# Design review: a nanobody against a Burkholderia toxin

The target was a toxin from Burkholderia, possibly a single domain of it.

Target sequence: MPAKVRVVRLTPLAETDLEEIWLYTFETWSIEQAERYVGELTAAFERLARGEWVGRPSRARDGYLRCLVGSHVVFFRETAHTLDVIRVLHQRMDVDRYL

Starting nanobody: EVQLVESGGGLVQPGGSLTLSCAASGSISRIRMIAWYRQAPGKKRELVAGITRSGKTAYMDSVKGRFTISRDNAKNSVYLQMNSLRAEDTAVYYCAALTLRRPFGIERYWGQGTLVTVSS

Predicted starting complex, target first:
Amino acid sequence: MPAKVRVVRLTPLAETDLEEIWLYTFETWSIEQAERYVGELTAAFERLARGEWVGRPSRARDGYLRCLVGSHVVFFRETAHTLDVIRVLHQRMDVDRYL
Amino acid sequence: EVQLVESGGGLVQPGGSLTLSCAASGSISRIRMIAWYRQAPGKKRELVAGITRSGKTAYMDSVKGRFTISRDNAKNSVYLQMNSLRAEDTAVYYCAALTLRRPFGIERYWGQGTLVTVSS
Repeated sequence: MPAKVRVVRLTPLAETDLEEIWLYTFETWSIEQAERYVGELTAAFERLARGEWVGRPSRARDGYLRCLVGSHVVFFRETAHTLDVIRVLHQRMDVDRYL
Repeated sequence: EVQLVESGGGLVQPGGSLTLSCAASGSISRIRMIAWYRQAPGKKRELVAGITRSGKTAYMDSVKGRFTISRDNAKNSVYLQMNSLRAEDTAVYYCAALTLRRPFGIERYWGQGTLVTVSS
């Protein structure tokens, strides 16, 4: 069965983004909410990798796609076999500065 | 794959101090955060403090200003310095290593716990 499903990969910066989102949510709300919200973000990676969700082209850089999840935008690339999560940034951040 | 060993618990008087240690071994390169939890008898385990791989920290409100979490990368260890201890801090303290598993979620590995008793 040819995979239309890509393997999710995160850049080191994307991993740090998730850690900081988790920490912020924990400090602001609760451990349960941090788990739930980071779970929502990582579930979105799988849906994008399976093609259930389709990202929009990012104006910040050619070849990058974006998808809004909760209060954050997932910036990613696709190859034939991978979904590469580049960054997970708050929707109000200046993407030119952080991409 | 990740093993955690806590130490440093004991009996201390109110206002006293303790330092807890959490030594990590195994697949430690996959750890993104180490956190301290505590559980008093008959209560739910609650998150006390955490420190990320990059060194950012967070604390529950009731311990802010009294507890400090830090790490020593050379020893693969995380410390919880607990000052101005109160009876309400009495609990078994656990460290947990948090990893990001692909493609979903956070996975936790737990230590065995170390008892802290604050009593006059």

All structures here were predicted, and all outcomes were computed from scores of their interfaces rather than measured.

## CDR3 and CDR1

The first candidate combined M33I+F104E+I106L, at binder position 33 in CDR1 and positions 104 and 106 in CDR3 (numbered sequentially along each chain). The starting design, the first incumbent, had no reliable placement on the target, so no contacts could be assigned to its residues. The candidate ranked about the same and was not kept. Its placement was also uncertain.

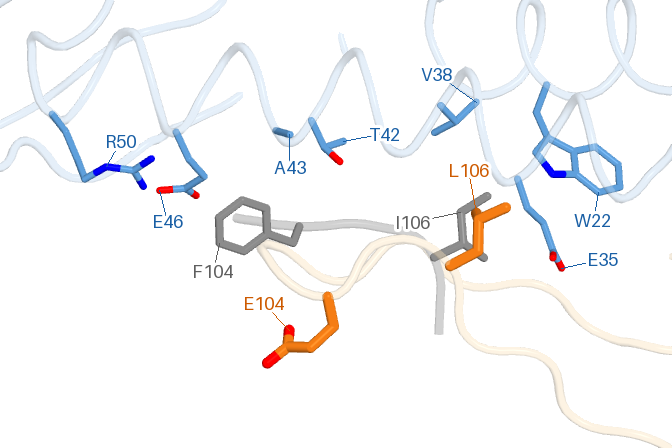
Binder substitutions F104E+I106L, with old side chains in gray, new ones in orange, and target residues including W22, T42 and E46 in blue. Here and below, any dashes link polar atoms that lie close in one sampled model; the text counts only contacts that most of the models share.

R108K exchanged one positive side chain for another in CDR3, where the arginine had no known partner. By the score, it was neither superior nor inferior. Lysine kept the charge on a smaller head group, and the binding mode remained unresolved.

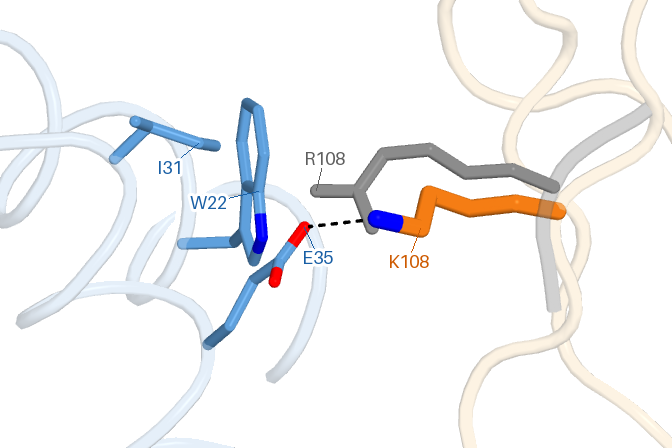
Binder substitution R108K with target residues W22, I31 and E35.

R108Y replaced the same arginine with a neutral aromatic residue. The ranking hardly moved. With no dependable complex for arginine, lysine or tyrosine, these comparisons said little about what the position preferred.

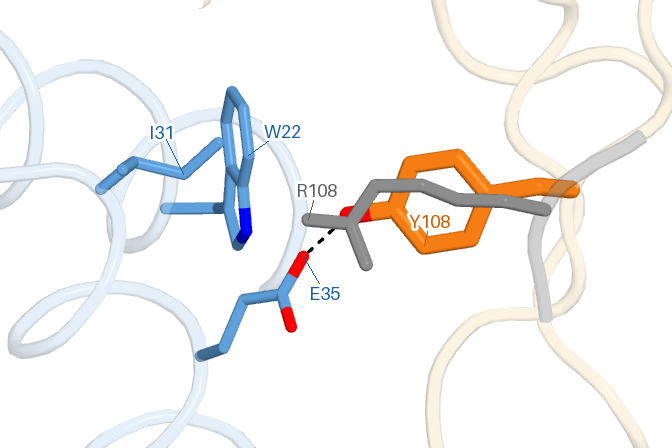
Binder substitution R108Y with target residues W22, I31 and E35.

F104E, now on its own, put a carboxylate in place of a CDR3 phenyl ring whose contacts were unknown. This candidate came out level with the incumbent. Even so marked a change in chemistry did not settle the nanobody on the target.

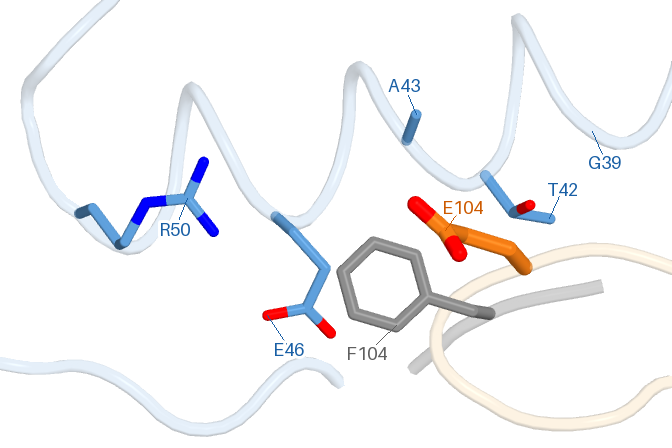
Binder substitution F104E with target residues including T42, E46 and R50.

M33I+P103D+F104S paired the CDR1 isoleucine with a more polar stretch of CDR3, again at positions without established partners. It ranked much like the starting design, which stayed the incumbent. No trustworthy arrangement emerged from which to read contacts.

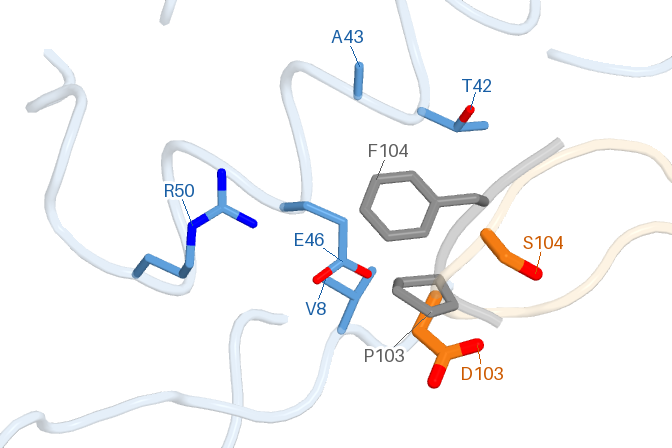
Binder substitutions P103D+F104S with target residues including V8, T42 and E46.

## CDR2

K56R replaced a CDR2 lysine, which had no assignable contacts, with arginine. The score was essentially unchanged. Arginine offers more hydrogen-bond donors at the same charge, but the model still could not place the binder with confidence.

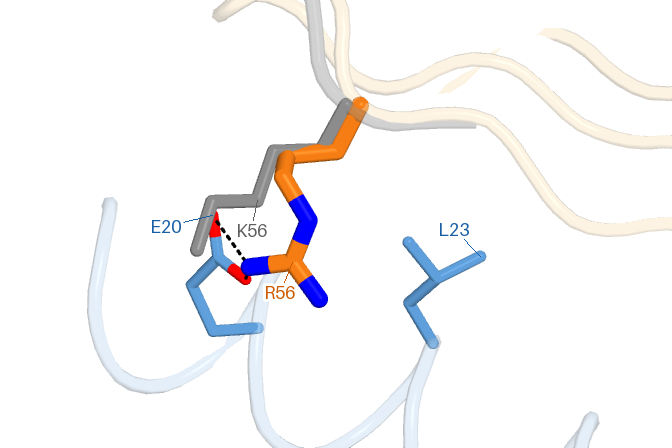
Binder substitution K56R with target residues E20 and L23.

T52K swapped a small CDR2 threonine, also without defined partners, for a long positive side chain. It ranked worse and was dropped. Neither version had a credible pose, so contacts could not explain the decline.

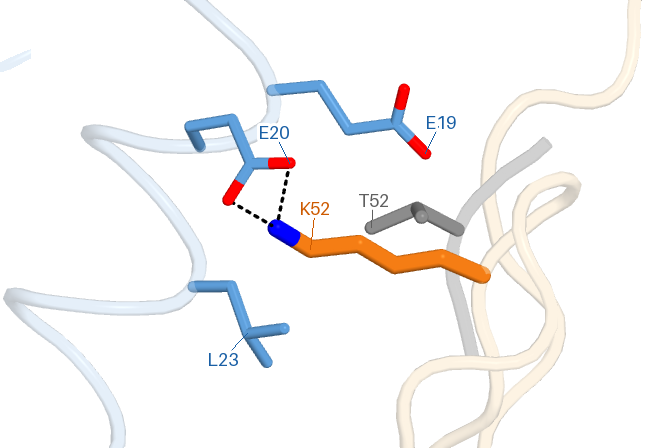
Binder substitution T52K with target residues E19, E20 and L23.

## The CDR loops and the target's helices

R32N+F104H+I106M changed an arginine in CDR1 and two hydrophobic residues in CDR3, none with known contacts. This candidate ranked far better and became the incumbent. The nanobody now had a defined position. Its N32 hydrogen-bonded to target E15 and E19 and lay against E19, its M106 rested on target E19 and W22, and its H104 only grazed target G39 and T42.

An amide can donate hydrogen bonds to carboxylates, and flexible methionine can fit against a tryptophan ring, so either may have helped. Because the three substitutions arrived together, this comparison could not apportion the gain. All three were carried forward.

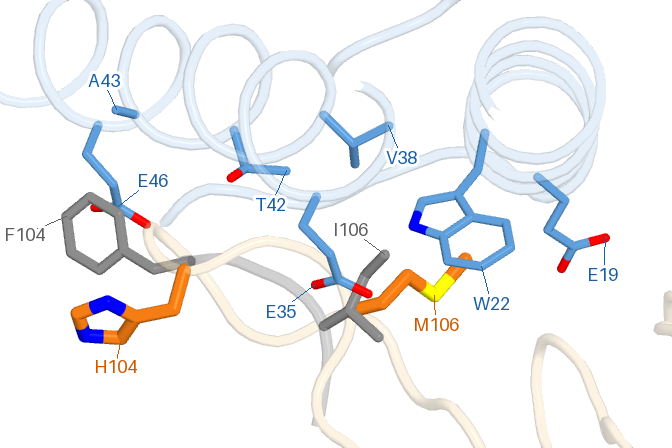
Binder substitutions F104H+I106M with target residues including E19, W22 and T42.

Next came R53K+Y59R+L100V. In the binder's CDR2, R53 formed salt bridges with target E15 and E19, and Y59 made a backbone hydrogen bond to target E27. In CDR3, L100 sat against target E15 and L18. The candidate was inferior by the score.

K53 kept only the bridge to E15, R59 merely brushed target F26 and E27, and V100 reached only L18. Binder M106 gained contact with target V38, but binder P103 and G105 lost their backbone hydrogen bonds to target T42, and P103 left target A43. Reduced reach at positions 53 and 100 was a plausible cause, though no substitution was tested separately.

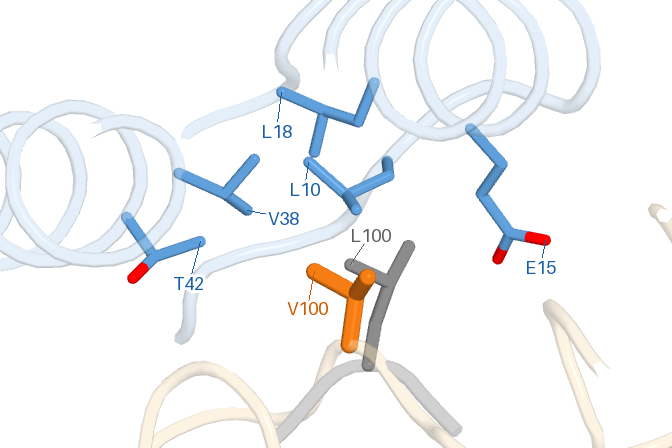
Binder substitution L100V with target residues including L10, E15 and L18.

K56H altered a CDR2 lysine that made only glancing contact with target E20 and L23. It ranked worse than the incumbent. H56 nevertheless hydrogen-bonded to E20 and packed against it, so the contacts did not account for the result. Giving up a full positive charge beside an acidic surface may have cost more than the new bond supplied.

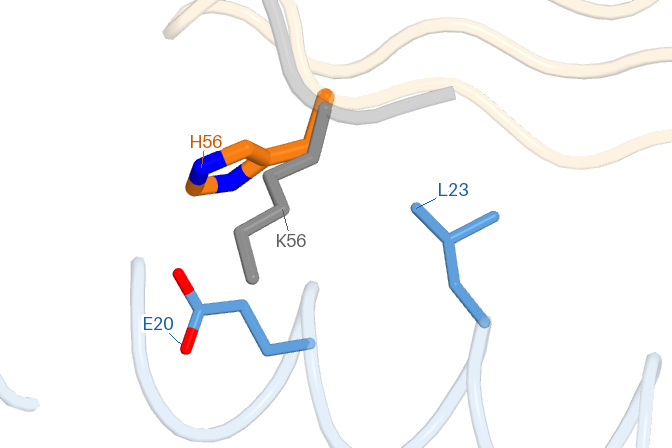
Binder substitution K56H with target residues E20 and L23.

T57I made a CDR2 residue at the fringe of target L23 and E27 larger and more hydrophobic. The score placed it below the incumbent. I57 remained just as peripheral, while binder T52 lost its packing against L23. The extra bulk may have shifted the loop without gaining any useful burial.

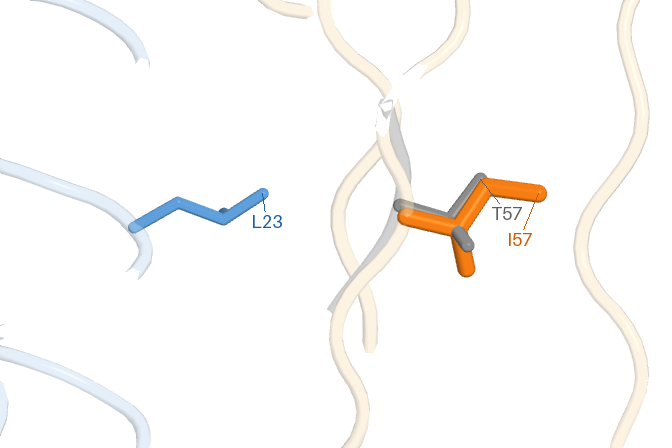
Binder substitution T57I with target residue L23.

N32K+S54H+G105Q changed one residue in each CDR. Binder N32 had hydrogen-bonded to target E15 and E19, S54 had skimmed target E20, and G105 had made a backbone hydrogen bond to target T42. The combination ranked far worse. The prediction no longer settled on a binding mode, leaving no new contacts to interpret. Loss of the amide or of glycine's backbone freedom could have contributed, as could the bulk of histidine.

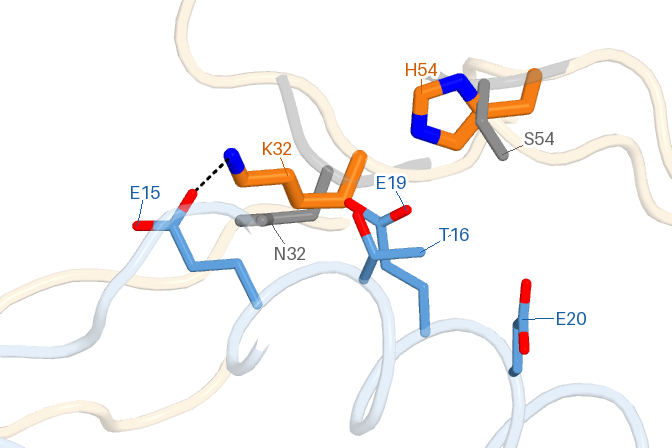
Binder substitutions N32K+S54H with target residues E15, T16, E19 and E20.

M106P placed proline in CDR3 where methionine had lain against target E19 and W22. By the score it was inferior, and methionine stayed. P106 made only marginal contact with target T42. Binder R101 gained packing and a salt bridge with target E15, but binder L100 lost its contact with E15, and P103 lost its hold on target T42 and A43. Proline's restricted backbone probably reshaped the loop, in addition to removing the methionine's reach.

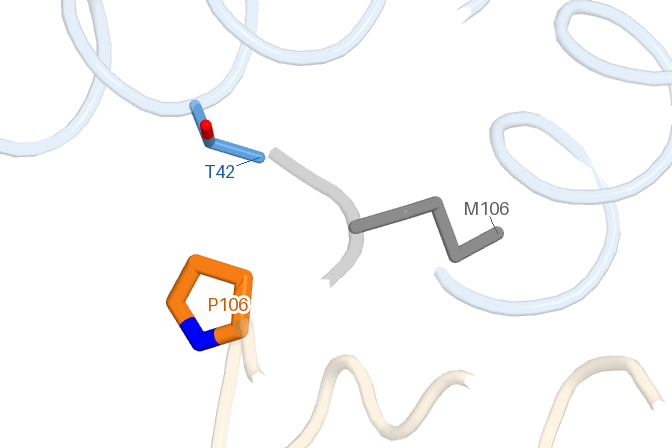
Binder substitution M106P with target residue T42, the old binder superimposed on the new pose.

## CDR3 position 102 and the surface around target V8

R102F replaced a CDR3 arginine that packed against target V8 and E46 and formed a salt bridge with E46. The candidate ranked better and took over as the incumbent. F102 lay against target V8 and L10 on the strand and T42, F45 and E46 on a helix.

The salt bridge was gone, as were the contacts of binder Y37 with target I31 and of binder P103 with target T42 and A43. The likely explanation was that covering this largely nonpolar patch with an aromatic ring outweighed those losses.

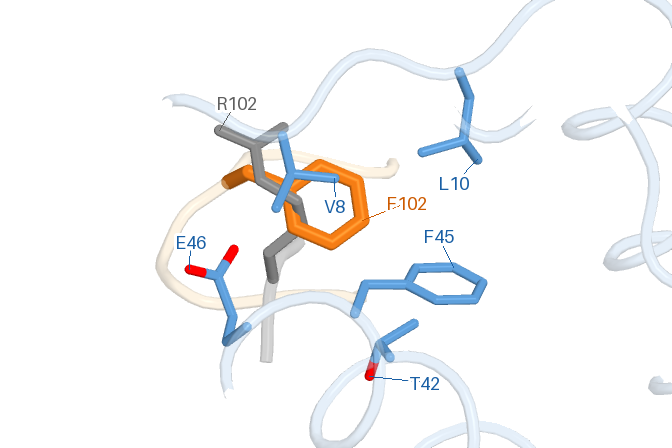
Binder substitution R102F with target residues V8, L10, T42, F45 and E46.

F102D exchanged that ring, with its contacts across the strand and helix, for a short acidic side chain. It ranked worse, so phenylalanine was retained. D102 had no consistent contact with the target, although binder M106 gained packing on target W22. Aspartate was probably too small and polar for the patch, and its charge matched that of target E46. All three residues tried here fitted a preference for nonpolar surface, which arginine's long stem partly supplies.

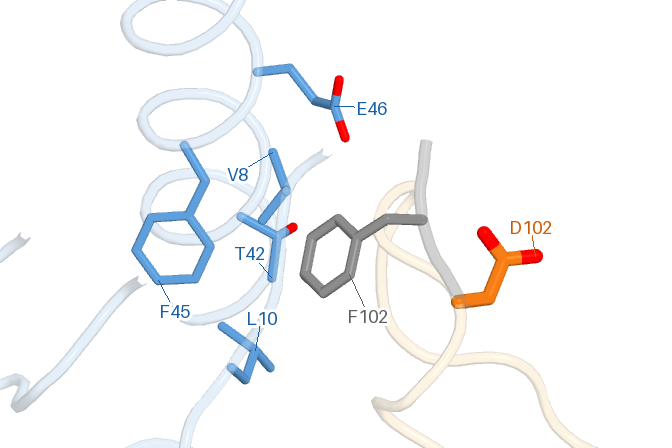
Binder substitution F102D with target residues V8, L10, T42, F45 and E46.

## CDR1 and the helix around target E19

M33I was tried alone, at a CDR1 methionine that rested on target W22 and L23. It proved superior by the score and became the incumbent. I33 packed against target E19 and W22, and the binder's framework residue K64 gained contact with target E27.

The stiffer, branched side chain may have seated CDR1 more snugly on the helix. M33I had also been part of two early combinations that left the ranking unchanged. Its benefit may therefore have required an established pose, or been masked by the accompanying substitutions.

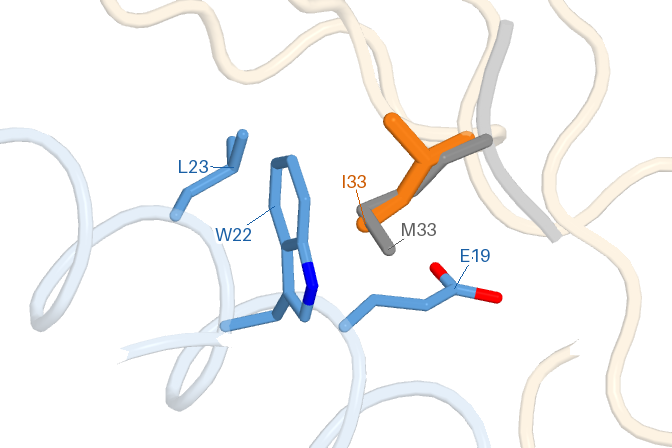
Binder substitution M33I with target residues E19, W22 and L23.

N32R+L100F+R108D involved three kinds of interaction. Binder N32 hydrogen-bonded to target E15 and E19, L100 packed against target E15 and L18, and R108 formed a salt bridge with target E35. The candidate was far inferior to the incumbent.

R32 lay against E15 and E19 and bridged to E15, while binder R53 lost its bridges to both, suggesting that the arginines competed for the same carboxylates. F100 touched L18 and E19, and D108 brought a negative charge close to E35. Competition and repulsion were both plausible costs, but their shares could not be separated.

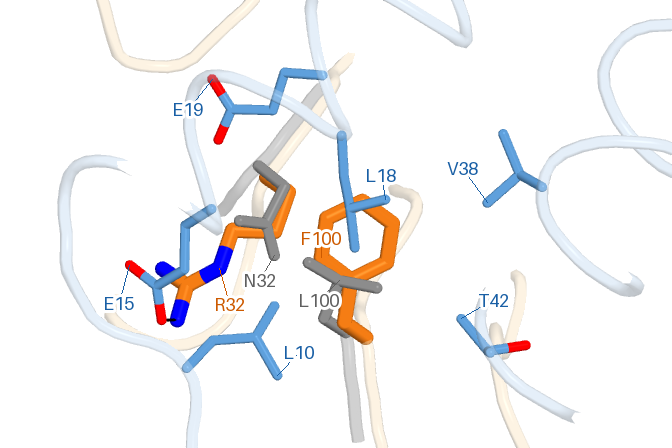
Binder substitutions N32R+L100F with target residues including E15, L18 and E19.

N32K changed only the CDR1 asparagine, whose amide hydrogen-bonded to target E15 and E19. This single substitution ranked far worse. K32 formed a salt bridge with E15 and still packed on E19, but binder L100 lost its contacts with target E15 and L18. Complementary charge was evidently not enough. The compact amide probably engaged both glutamates while leaving room for neighbouring loops, a reading also consistent with the poor showing of designs carrying arginine here.

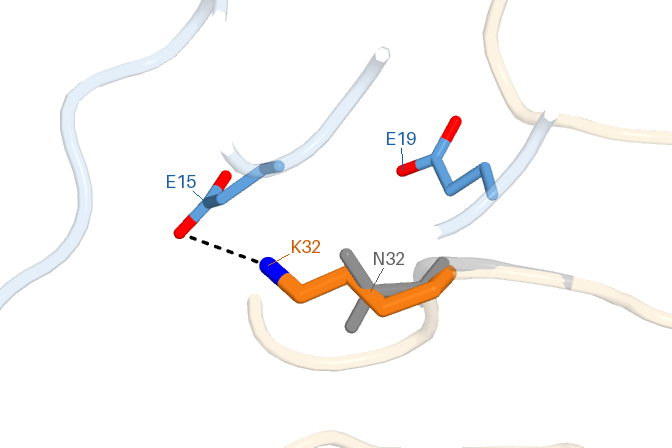
Binder substitution N32K with target residues E15 and E19.

N32D+T52D+T57D introduced aspartates into CDR1 and CDR2. Binder N32 had hydrogen-bonded to target E15 and E19, T52 had packed on target E19 and L23, and T57 had lightly touched target L23 and E27. The score put this candidate far below the incumbent.

D32 and D52 kept their packing but faced like charges, D32 near target E15 and E19, and D52 near target E19 and E20. D57 made no persistent contact. Binder L100 lost target E15, while binder Y37 regained target I31. Repulsion from the acidic helix was the simplest explanation, although no single aspartate could be blamed.

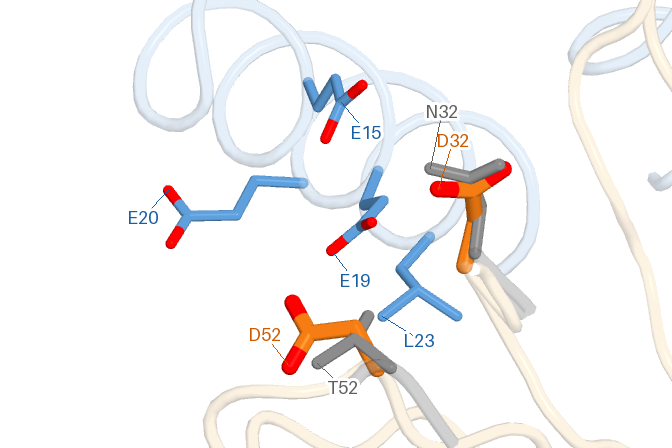
Binder substitutions N32D+T52D with target residues E15, E19, E20 and L23.

## The interface as a whole

The best design carried R32N+M33I+R102F+F104H+I106M. It ranked far better than the starting nanobody, and its interface was predicted with confidence.

Final sequence: EVQLVESGGGLVQPGGSLTLSCAASGSISRINIIAWYRQAPGKKRELVAGITRSGKTAYMDSVKGRFTISRDNAKNSVYLQMNSLRAEDTAVYYCAALTLRFPHGMERYWGQGTLVTVSS

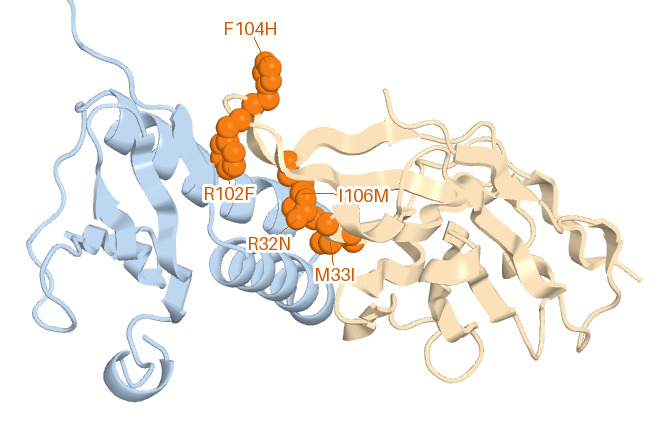
The whole final complex, with the target in pale blue, the binder in pale orange and the side chains that differ from the start as orange spheres.

Along the target's acidic helix, the predictions favored well-placed hydrogen-bond donors and positive charges. Binder N32 and R53 engaged target E15 and E19, and binder K56 formed a salt bridge with target E20. Target E27 took a salt bridge from binder K64 and a backbone hydrogen bond from Y59, while on the next helix target E35 paired with binder R108. At position 32, the small neutral amide was strongly preferred to lysine.

For nonpolar packing, the predictions favored isoleucine at binder position 33 against target W22, and phenylalanine at 102 over target V8, L10, T42 and F45. Binder L47 and L98 also met W22, L100 covered target L18, and the small T52 and A58 lay against target L23. Support for those last assignments came mainly from the modelled structure. Methionine was preferred to proline at binder position 106, although it was not among the final model's main contacts.

The predictions argued against long positive side chains at binder position 32, acidic residues facing the target's glutamates or the patch under F102, proline at 106, histidine at 56 and isoleucine at 57. They favored keeping the surrounding contacts in view when judging a substitution, since a new salt bridge or hydrogen bond repeatedly came with poorer predicted binding.